# Designing a minibinder against an archaeal Holliday junction resolvase

The binder covers a surface of this archaeal Holliday junction resolvase formed by a helix rich in polar, aromatic and basic side chains, together with neighbouring strands and loops. All structures and outcomes below are computed, and none has been checked by experiment.

Target sequence: MSKIKGRNFENYVKKKLEREGYFVVRSAASKLPDLVALKGDEILLVECKFNNYLPESDRRALLRIKNLVPRARIILATHELGRVVFKEIE

Starting binder, 89 residues: SEEENKLSEEEMNALFAEIDEDFGDEEVKEMAKEVFLKMIKIMGGKKAAEMFGNAVGVFFGQNDPDDPNAVEKQKAFLEQLLAQAKALQ

This is the structural model for those sequences.
Amino acid sequence: MSKIKGRNFENYVKKKLEREGYFVVRSAASKLPDLVALKGDEILLVECKFNNYLPESDRRALLRIKNLVPRARIILATHELGRVVFKEIE
Amino acid sequence: SEEENKLSEEEMNALFAEIDEDFGDEEVKEMAKEVFLKMIKIMGGKKAAEMFGNAVGVFFGQNDPDDPNAVEKQKAFLEQLLAQAKALQ
Repeated sequence: MSKIKGRNFENYVKKKLEREGYFVVRSAASKLPDLVALKGDEILLVECKFNNYLPESDRRALLRIKNLVPRARIILATHELGRVVFKEIE
Repeated sequence: SEEENKLSEEEMNALFAEIDEDFGDEEVKEMAKEVFLKMIKIMGGKKAAEMFGNAVGVFFGQNDPDDPNAVEKQKAFLEQLLAQAKALQ
């Protein structure tokens, strides 16, 4: 499943969000979240996990970022049965 | 098993909706759905969904859908994908 698919998946998710009208910024390499998506009052902290695996450390790091921006929603983007699935994390 | 490889109506509808989102041109949308259906016949529903979806994700991760040649590139991609699936028969 390789790192190549992970990078391409981030690009794919970014383009999907852009088509939905979000302004999308990619974080620096290896920083969380993978993407920040903005539209109107919406703030999405999007983490892309192609194999639907979010380590607990990453989950906690994302929640710490949300403490700084309480209005933000944490979104996990996964690839399930050939499609992109967006899941909100609390 | 063969039952475990089947797509539900809901899953099928979701995959077709994603094709409609990803492929903007009406002719290309139809071609993508035809290729996906042929792949289902070759390898079963869930295996086809994984192969098709993985390939589409890689393609759109690498190619700009707003490229002036996007339609031509998308058709070529779909032809190559179907050929790859047929080679597995």

The target helix presents N8, F9, N11, Y12, K15, K16, R19 and E20, and beside it lie H79, L81, G82, R83 and V84. The binder approaches with helix 1, helix 3 and the loop after helix 3. Mutated positions always belong to the binder. Each round is compared with the parent, the best design up to that point.

## The contact faces of helices 1 and 3

Round 1 changes E to L at position 11 and L to Y at position 15, and scores below the parent. In the parent, these side chains rest against target L81 and R83, respectively. The variant cannot be placed reliably, so its contacts are unknown. A tyrosine may be too bulky beside R83, but either mutation could be responsible.

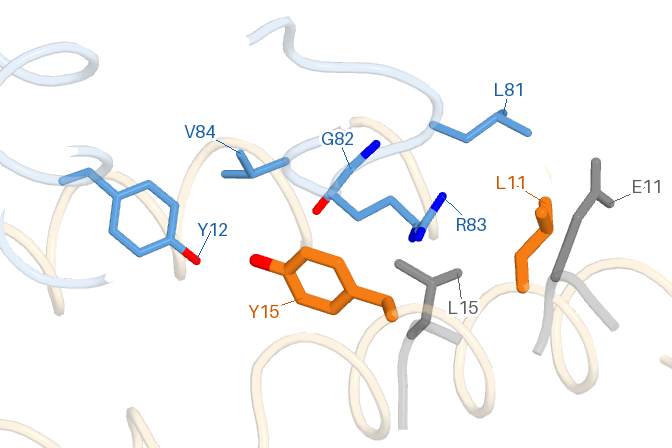
L to Y at position 15 and E to L at position 11 are overlaid on the parent's pose near target L81 and R83, with old side chains gray, new ones orange and target residues blue. Dashes in these pictures mark polar contacts in a single prediction; the text follows the consensus of the predictions, so the two can differ.

In round 2, G to E at position 61 and Q to M at position 62 give a predicted loss. The parent's glycine makes a backbone hydrogen bond with target N11, and its glutamine grazes target N8. The variant's placement is uncertain. Where a backbone comes this close to the target, there may be little room for a glutamate.

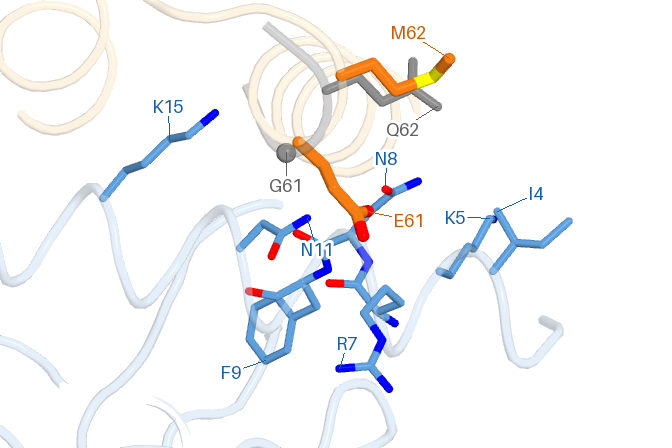
G to E at position 61 and Q to M at position 62 are overlaid on the parent's pose near target N8, N11 and K15.

Round 3 pairs V to A at position 56 with F to Y at position 60, and also scores lower. The valine only brushes target Y12, whereas the phenylalanine lies against that ring and makes a backbone hydrogen bond with target K15. An added hydroxyl could be awkward there, although no dependable model of the complex is available to show it.

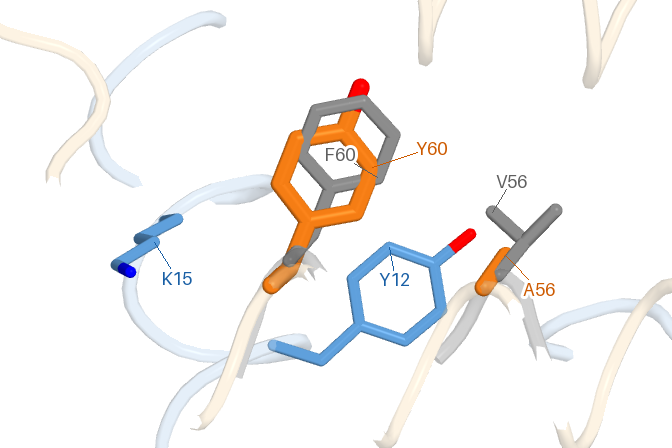
F to Y at position 60 and V to A at position 56 are overlaid on the parent's pose beside target Y12 and K15.

Round 4, A to V at position 49 with E to R at position 50, is a predicted loss. The alanine lightly meets target L81 and G82, and the glutamate leans on L81. The variant adds bulk and reverses a charge beside this loop, but its pose is too uncertain to reveal which matters.

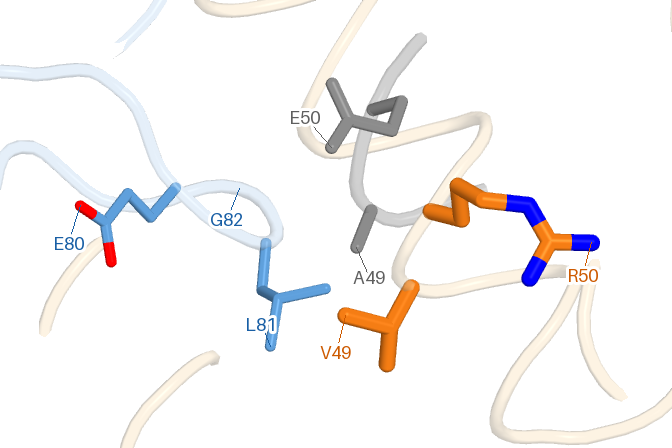
E to R at position 50 and A to V at position 49 are shown with target E80, L81 and G82.

## The target's basic patch

Round 5 introduces E to D at position 21 and P to E at position 65, and scores far above the parent. The old glutamate forms a salt bridge with target K16. The shorter aspartate pairs with both K16 and R19, while remaining near the like charge of target E20. Position 65 exchanges a proline's contact with target K15 for a salt bridge to R19, and binder L15 loses touch with target R83. Better charge matching to the basic patch probably explains the gain, though the mutations cannot be credited separately. Both are carried forward.

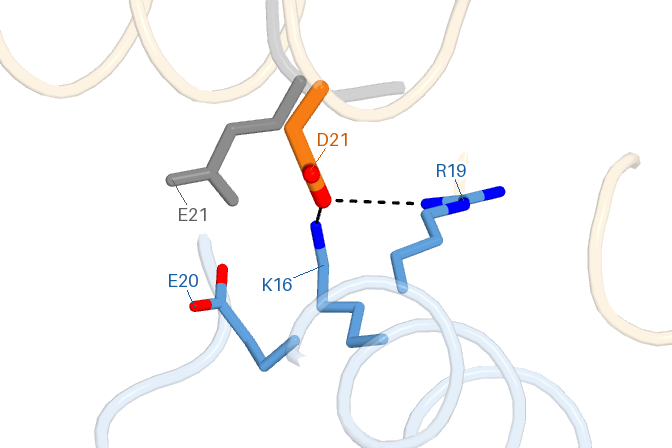
E to D at position 21 is shown with target K16, R19 and E20.

## The region around target Y12

With E to Q at position 18 and G to M at position 57, round 6 yields a predicted gain. The glycine scarcely reaches target N8 and Y12, but methionine extends among target F9, Y12, H79, G82, R83 and V84. Its flexible, nonpolar chain appears to fill space that was empty. Position 18 gives up a salt bridge to target K16, stays against R83, and moves its hydrogen bond from the backbone of V84 to that of G82. Binder L15 also regains target R83. Both mutations join the parent.

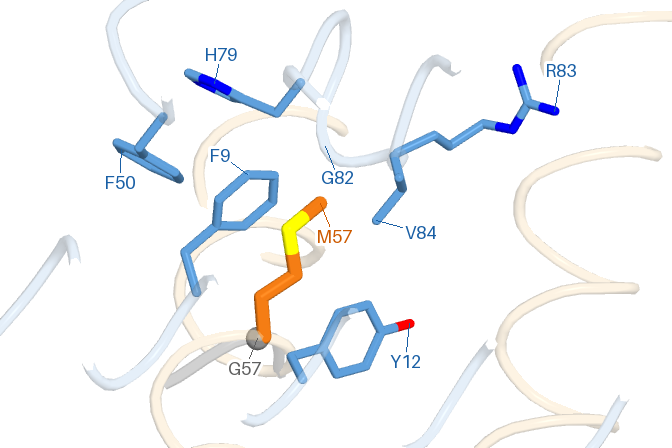
G to M at position 57 is shown among target F9, Y12, F50, H79, G82, R83 and V84.

Round 7 tries M to T at position 57 and V to L at position 58, and falls below the new parent. Threonine still meets target F9 and Y12 and hydrogen bonds to H79, but no longer reaches G82, R83 or V84. Leucine at 58 lies against target K5 and N8, where valine only skimmed N8. These new contacts apparently do not make up for a less well filled pocket.

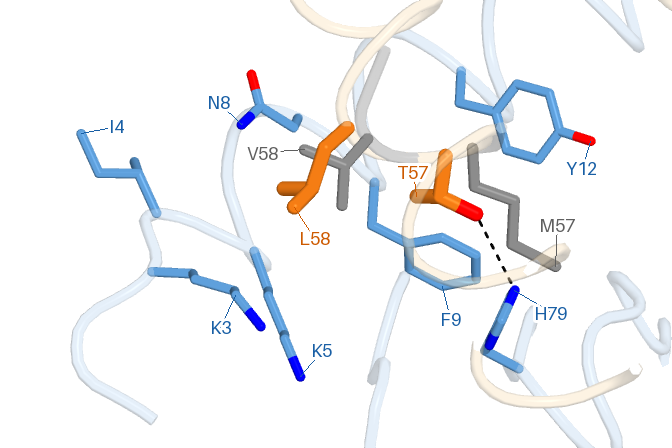
M to T at position 57 and V to L at position 58 are shown with target K5, N8, F9, Y12 and H79.

A large predicted loss follows in round 8 from N to S at position 54 and G to H at position 61. Asparagine touches target F50 in this parent, whereas serine makes no lasting contact. Histidine trades the backbone hydrogen bond with target N11 for contact and a hydrogen bond with N8. Binder F60 also leaves target Y12, suggesting that the larger residue displaces this end of helix 3.

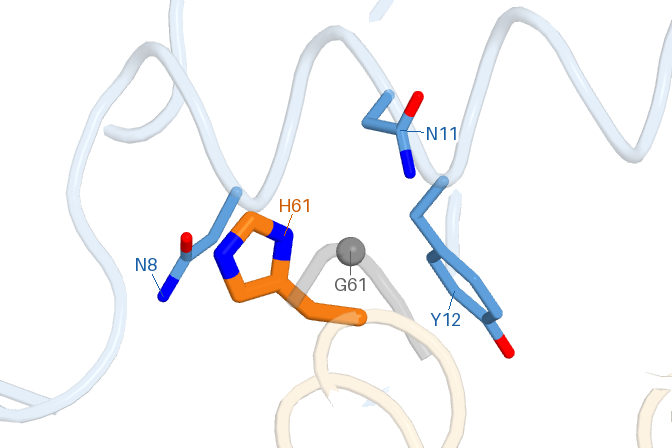
G to H at position 61 is shown beside target N8, N11 and Y12.

Round 9 changes F to M at position 60 and G to A at position 61, and scores above the parent. Methionine preserves the contact with target Y12 and the backbone hydrogen bond to K15. Alanine nestles against target N8, N11 and Y12, and its backbone bonds to K15 in place of glycine's link to N11. A methyl group may be just enough to fill this gap, and alanine also favors a helix more than glycine does. The gain belongs to the pair, and both are kept.

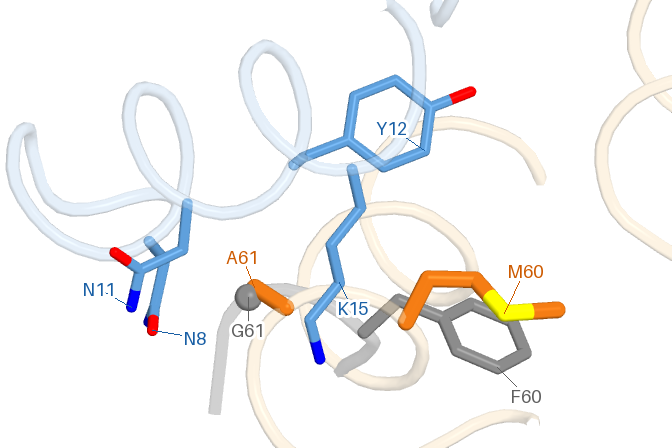
G to A at position 61 and F to M at position 60 are shown with target N8, N11, Y12 and K15.

## The end of helix 1 and the middle of helix 3

Round 10, D to V at position 21 with G to A at position 53, scores far below the parent. Valine cannot replace the aspartate's salt bridges to target K16 and R19. The glycine sits just within reach of target G82, where a methyl group might intrude. Both explanations are tentative, because the variant has no trustworthy placement.

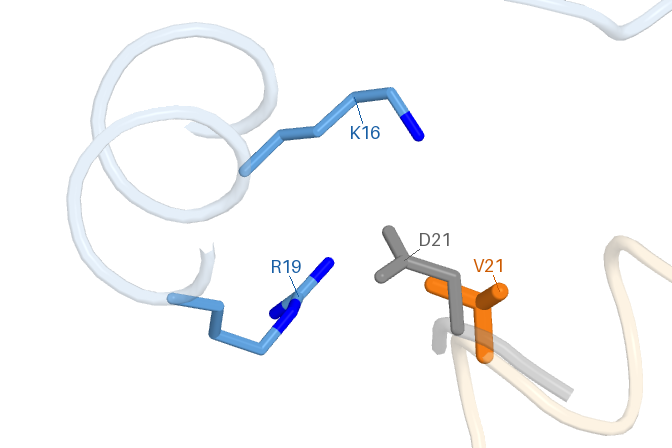
D to V at position 21 is shown with target K16 and R19.

In round 11, D to Y at position 22 and E to R at position 50 bring a large predicted loss. Tyrosine still touches target Y12 but forfeits the aspartate's hydrogen bond to it and the salt bridge to R19. Arginine contacts target L81 much as glutamate does, while binder M57 slips away from target G82 and R83. Removing acidic groups and adding a positive one probably suits this basic surface poorly.

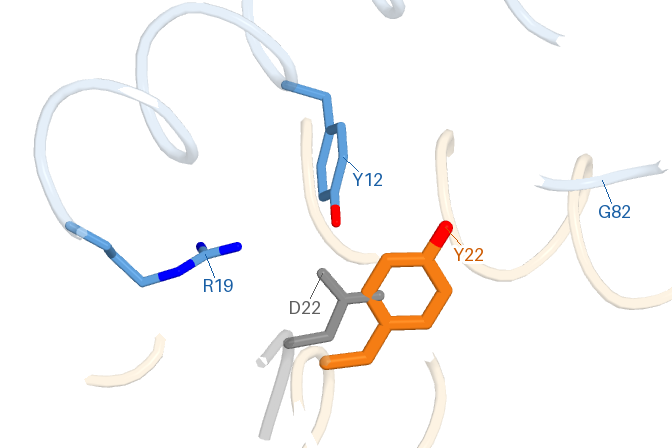
D to Y at position 22 is shown with target Y12, R19 and G82.

Round 12 combines M to F at position 57 with E to I at position 65, and scores lower than the parent. Phenylalanine keeps most of the methionine's neighbours, adding target F50 and H79 but losing V84. Isoleucine stays against target R19 without the salt bridge. Binder N54 also loses its hydrogen bond to target H79, and binder A61 its contact with target Y12. The rigid ring may disturb the fit, or the missing charge may be the cost.

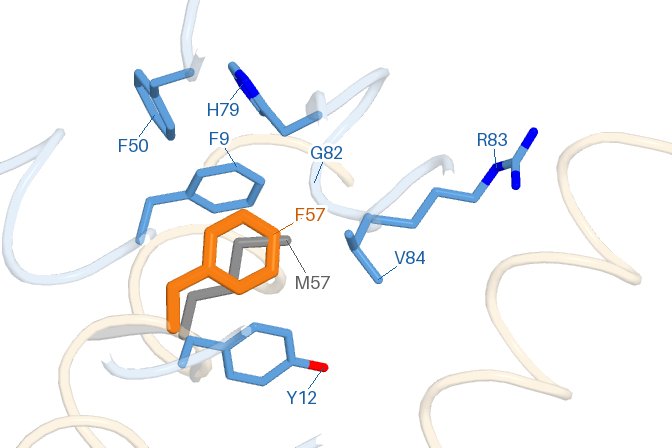
M to F at position 57 is shown among target F9, Y12, F50, H79, G82, R83 and V84.

For round 13, D to A at position 22 and A to L at position 61, the predicted loss is large. No reliable pose emerges. Alanine at 22 cannot make the parent's polar links to target Y12 and R19, and leucine at 61 probably crowds the space beside target N8, N11 and Y12. Either could be enough.

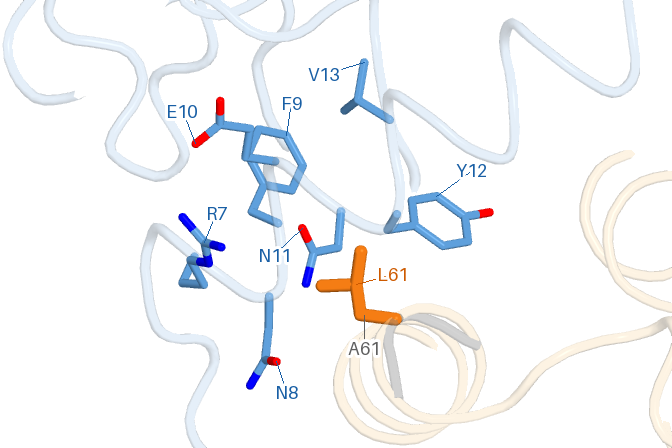
A to L at position 61 is overlaid on the parent's pose near target N8, N11 and Y12.

## The margins of the interface

Round 14 makes A to V at position 55 and D to S at position 64, and scores far lower. Neither residue at 55 holds a contact with the target, and serine at 64 loses only a glancing one with target K15. The contacts do not explain so large a drop.

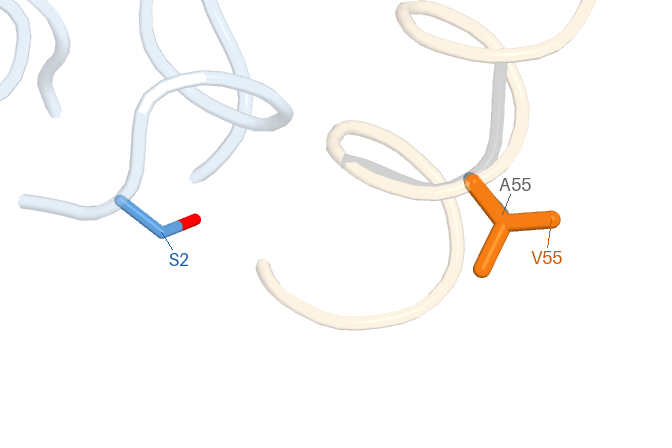
A to V at position 55 is shown with target S2.

Round 15, V to I at position 35 and V to E at position 58, scores level with the parent, which is retained. Position 35, in helix 2, stays clear of the target. Position 58 swaps a nonpolar contact with target I4 for contact and a hydrogen bond with N8, apparently an even exchange.

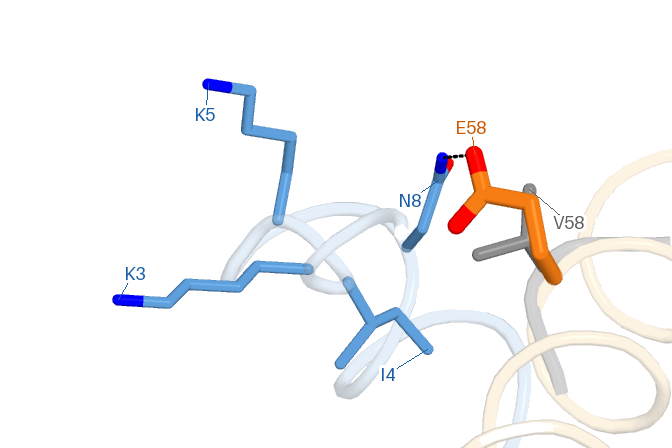
V to E at position 58 is shown with target K3, I4, K5 and N8.

Round 16 changes A to N at position 49 and N to M at position 54, with a large predicted loss. The new asparagine keeps contact with target L81 and adds a hydrogen bond to its backbone. Methionine at 54 meets target F50 but gives up the contact with I4 and the hydrogen bond to H79. Binder M57 again loses target G82 and R83, so the pair may unsettle the central packing.

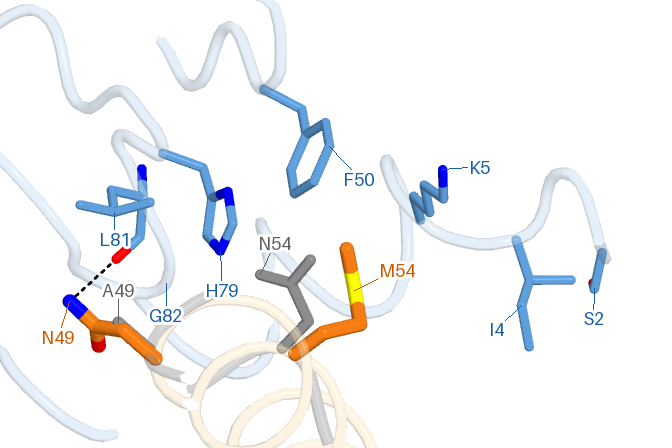
N to M at position 54 and A to N at position 49 are shown with target I4, F50, H79 and L81.

In round 17, K to V at position 46 and D to I at position 64 score below the parent. Valine touches target L81 as lysine does, and isoleucine loses the faint contact with target K15. Binder E11 now lies near the like charge of target E80. That repulsion may contribute, as may the loss of an acid near K15.

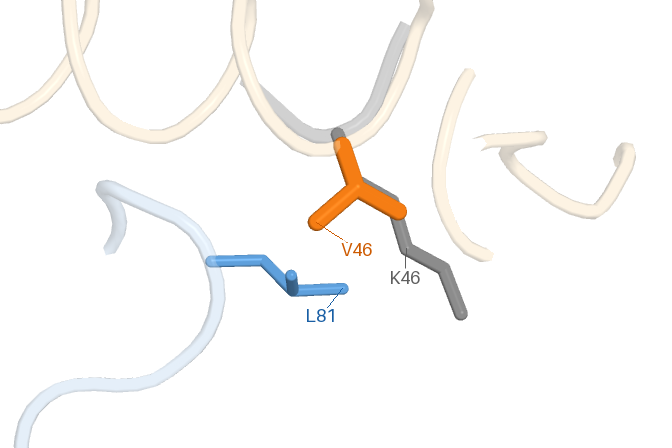
K to V at position 46 is shown against target L81.

Round 18 pairs D to S at position 21 with A to L at position 49, and is a predicted loss. Serine hydrogen bonds to target K16 and keeps the backbone bond to R19, but cannot form salt bridges. Leucine adds target R83 to the contact with L81, while binder E11 loses L81. A neutral hydroxyl seems an incomplete substitute for the carboxylate, though the leucine may share the blame.

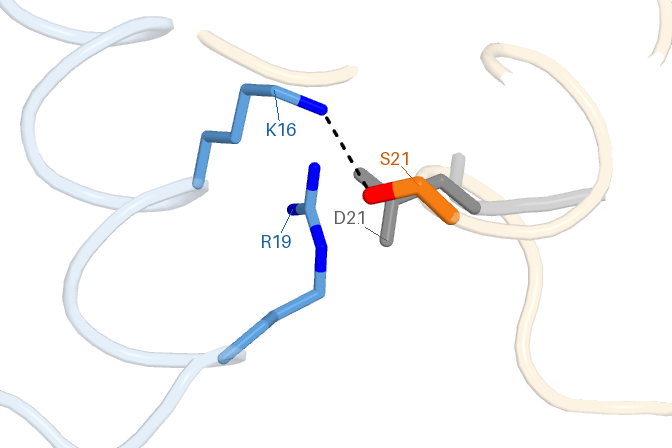
D to S at position 21 is shown with target K16 and R19.

## The overall interface

The best design is the one from round 9. It scores far above the start and has a confidently predicted interface. It carries E to Q at position 18, E to D at 21, G to M at 57, F to M at 60, G to A at 61 and P to E at 65.

Final binder: SEEENKLSEEEMNALFAQIDDDFGDEEVKEMAKEVFLKMIKIMGGKKAAEMFGNAVMVFMAQNDEDDPNAVEKQKAFLEQLLAQAKALQ

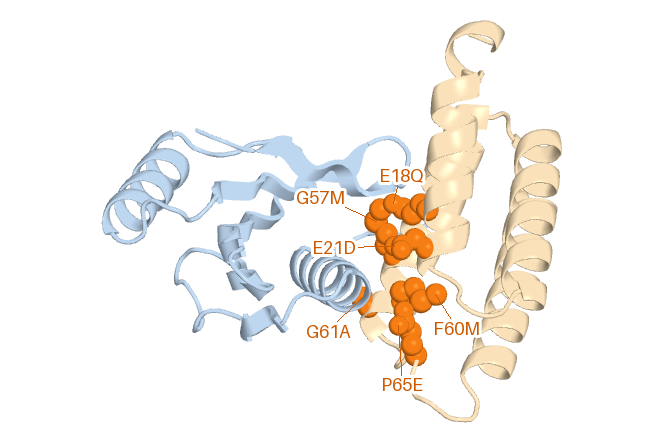
The whole final complex is shown with the target pale blue, the binder pale orange and the side chains that differ from the start as orange spheres.

Because mutations come in pairs, preferences at single positions remain inferences. The predictions favor acidic side chains at binder positions 21, 22 and 65, facing target K16 and R19, with D22 also hydrogen bonding to target Y12. At the centre, they favor a long, flexible, nonpolar residue at 57, reaching from target F9 and Y12 to G82, R83 and V84. Methionine at 60 and a small alanine at 61 complete the packing around Y12 while their backbones bond to target K15. Binder N54 and Q18 supply polar links to target H79 and to the backbone of target G82 and V84, respectively. Position 58 accepts either valine or glutamate.

The predictions argue against replacing the acids at 21, 22, 64 or 65 with neutral residues, placing anything larger than alanine at 49 or 61, exchanging the asparagine at 54, or putting arginine at 50.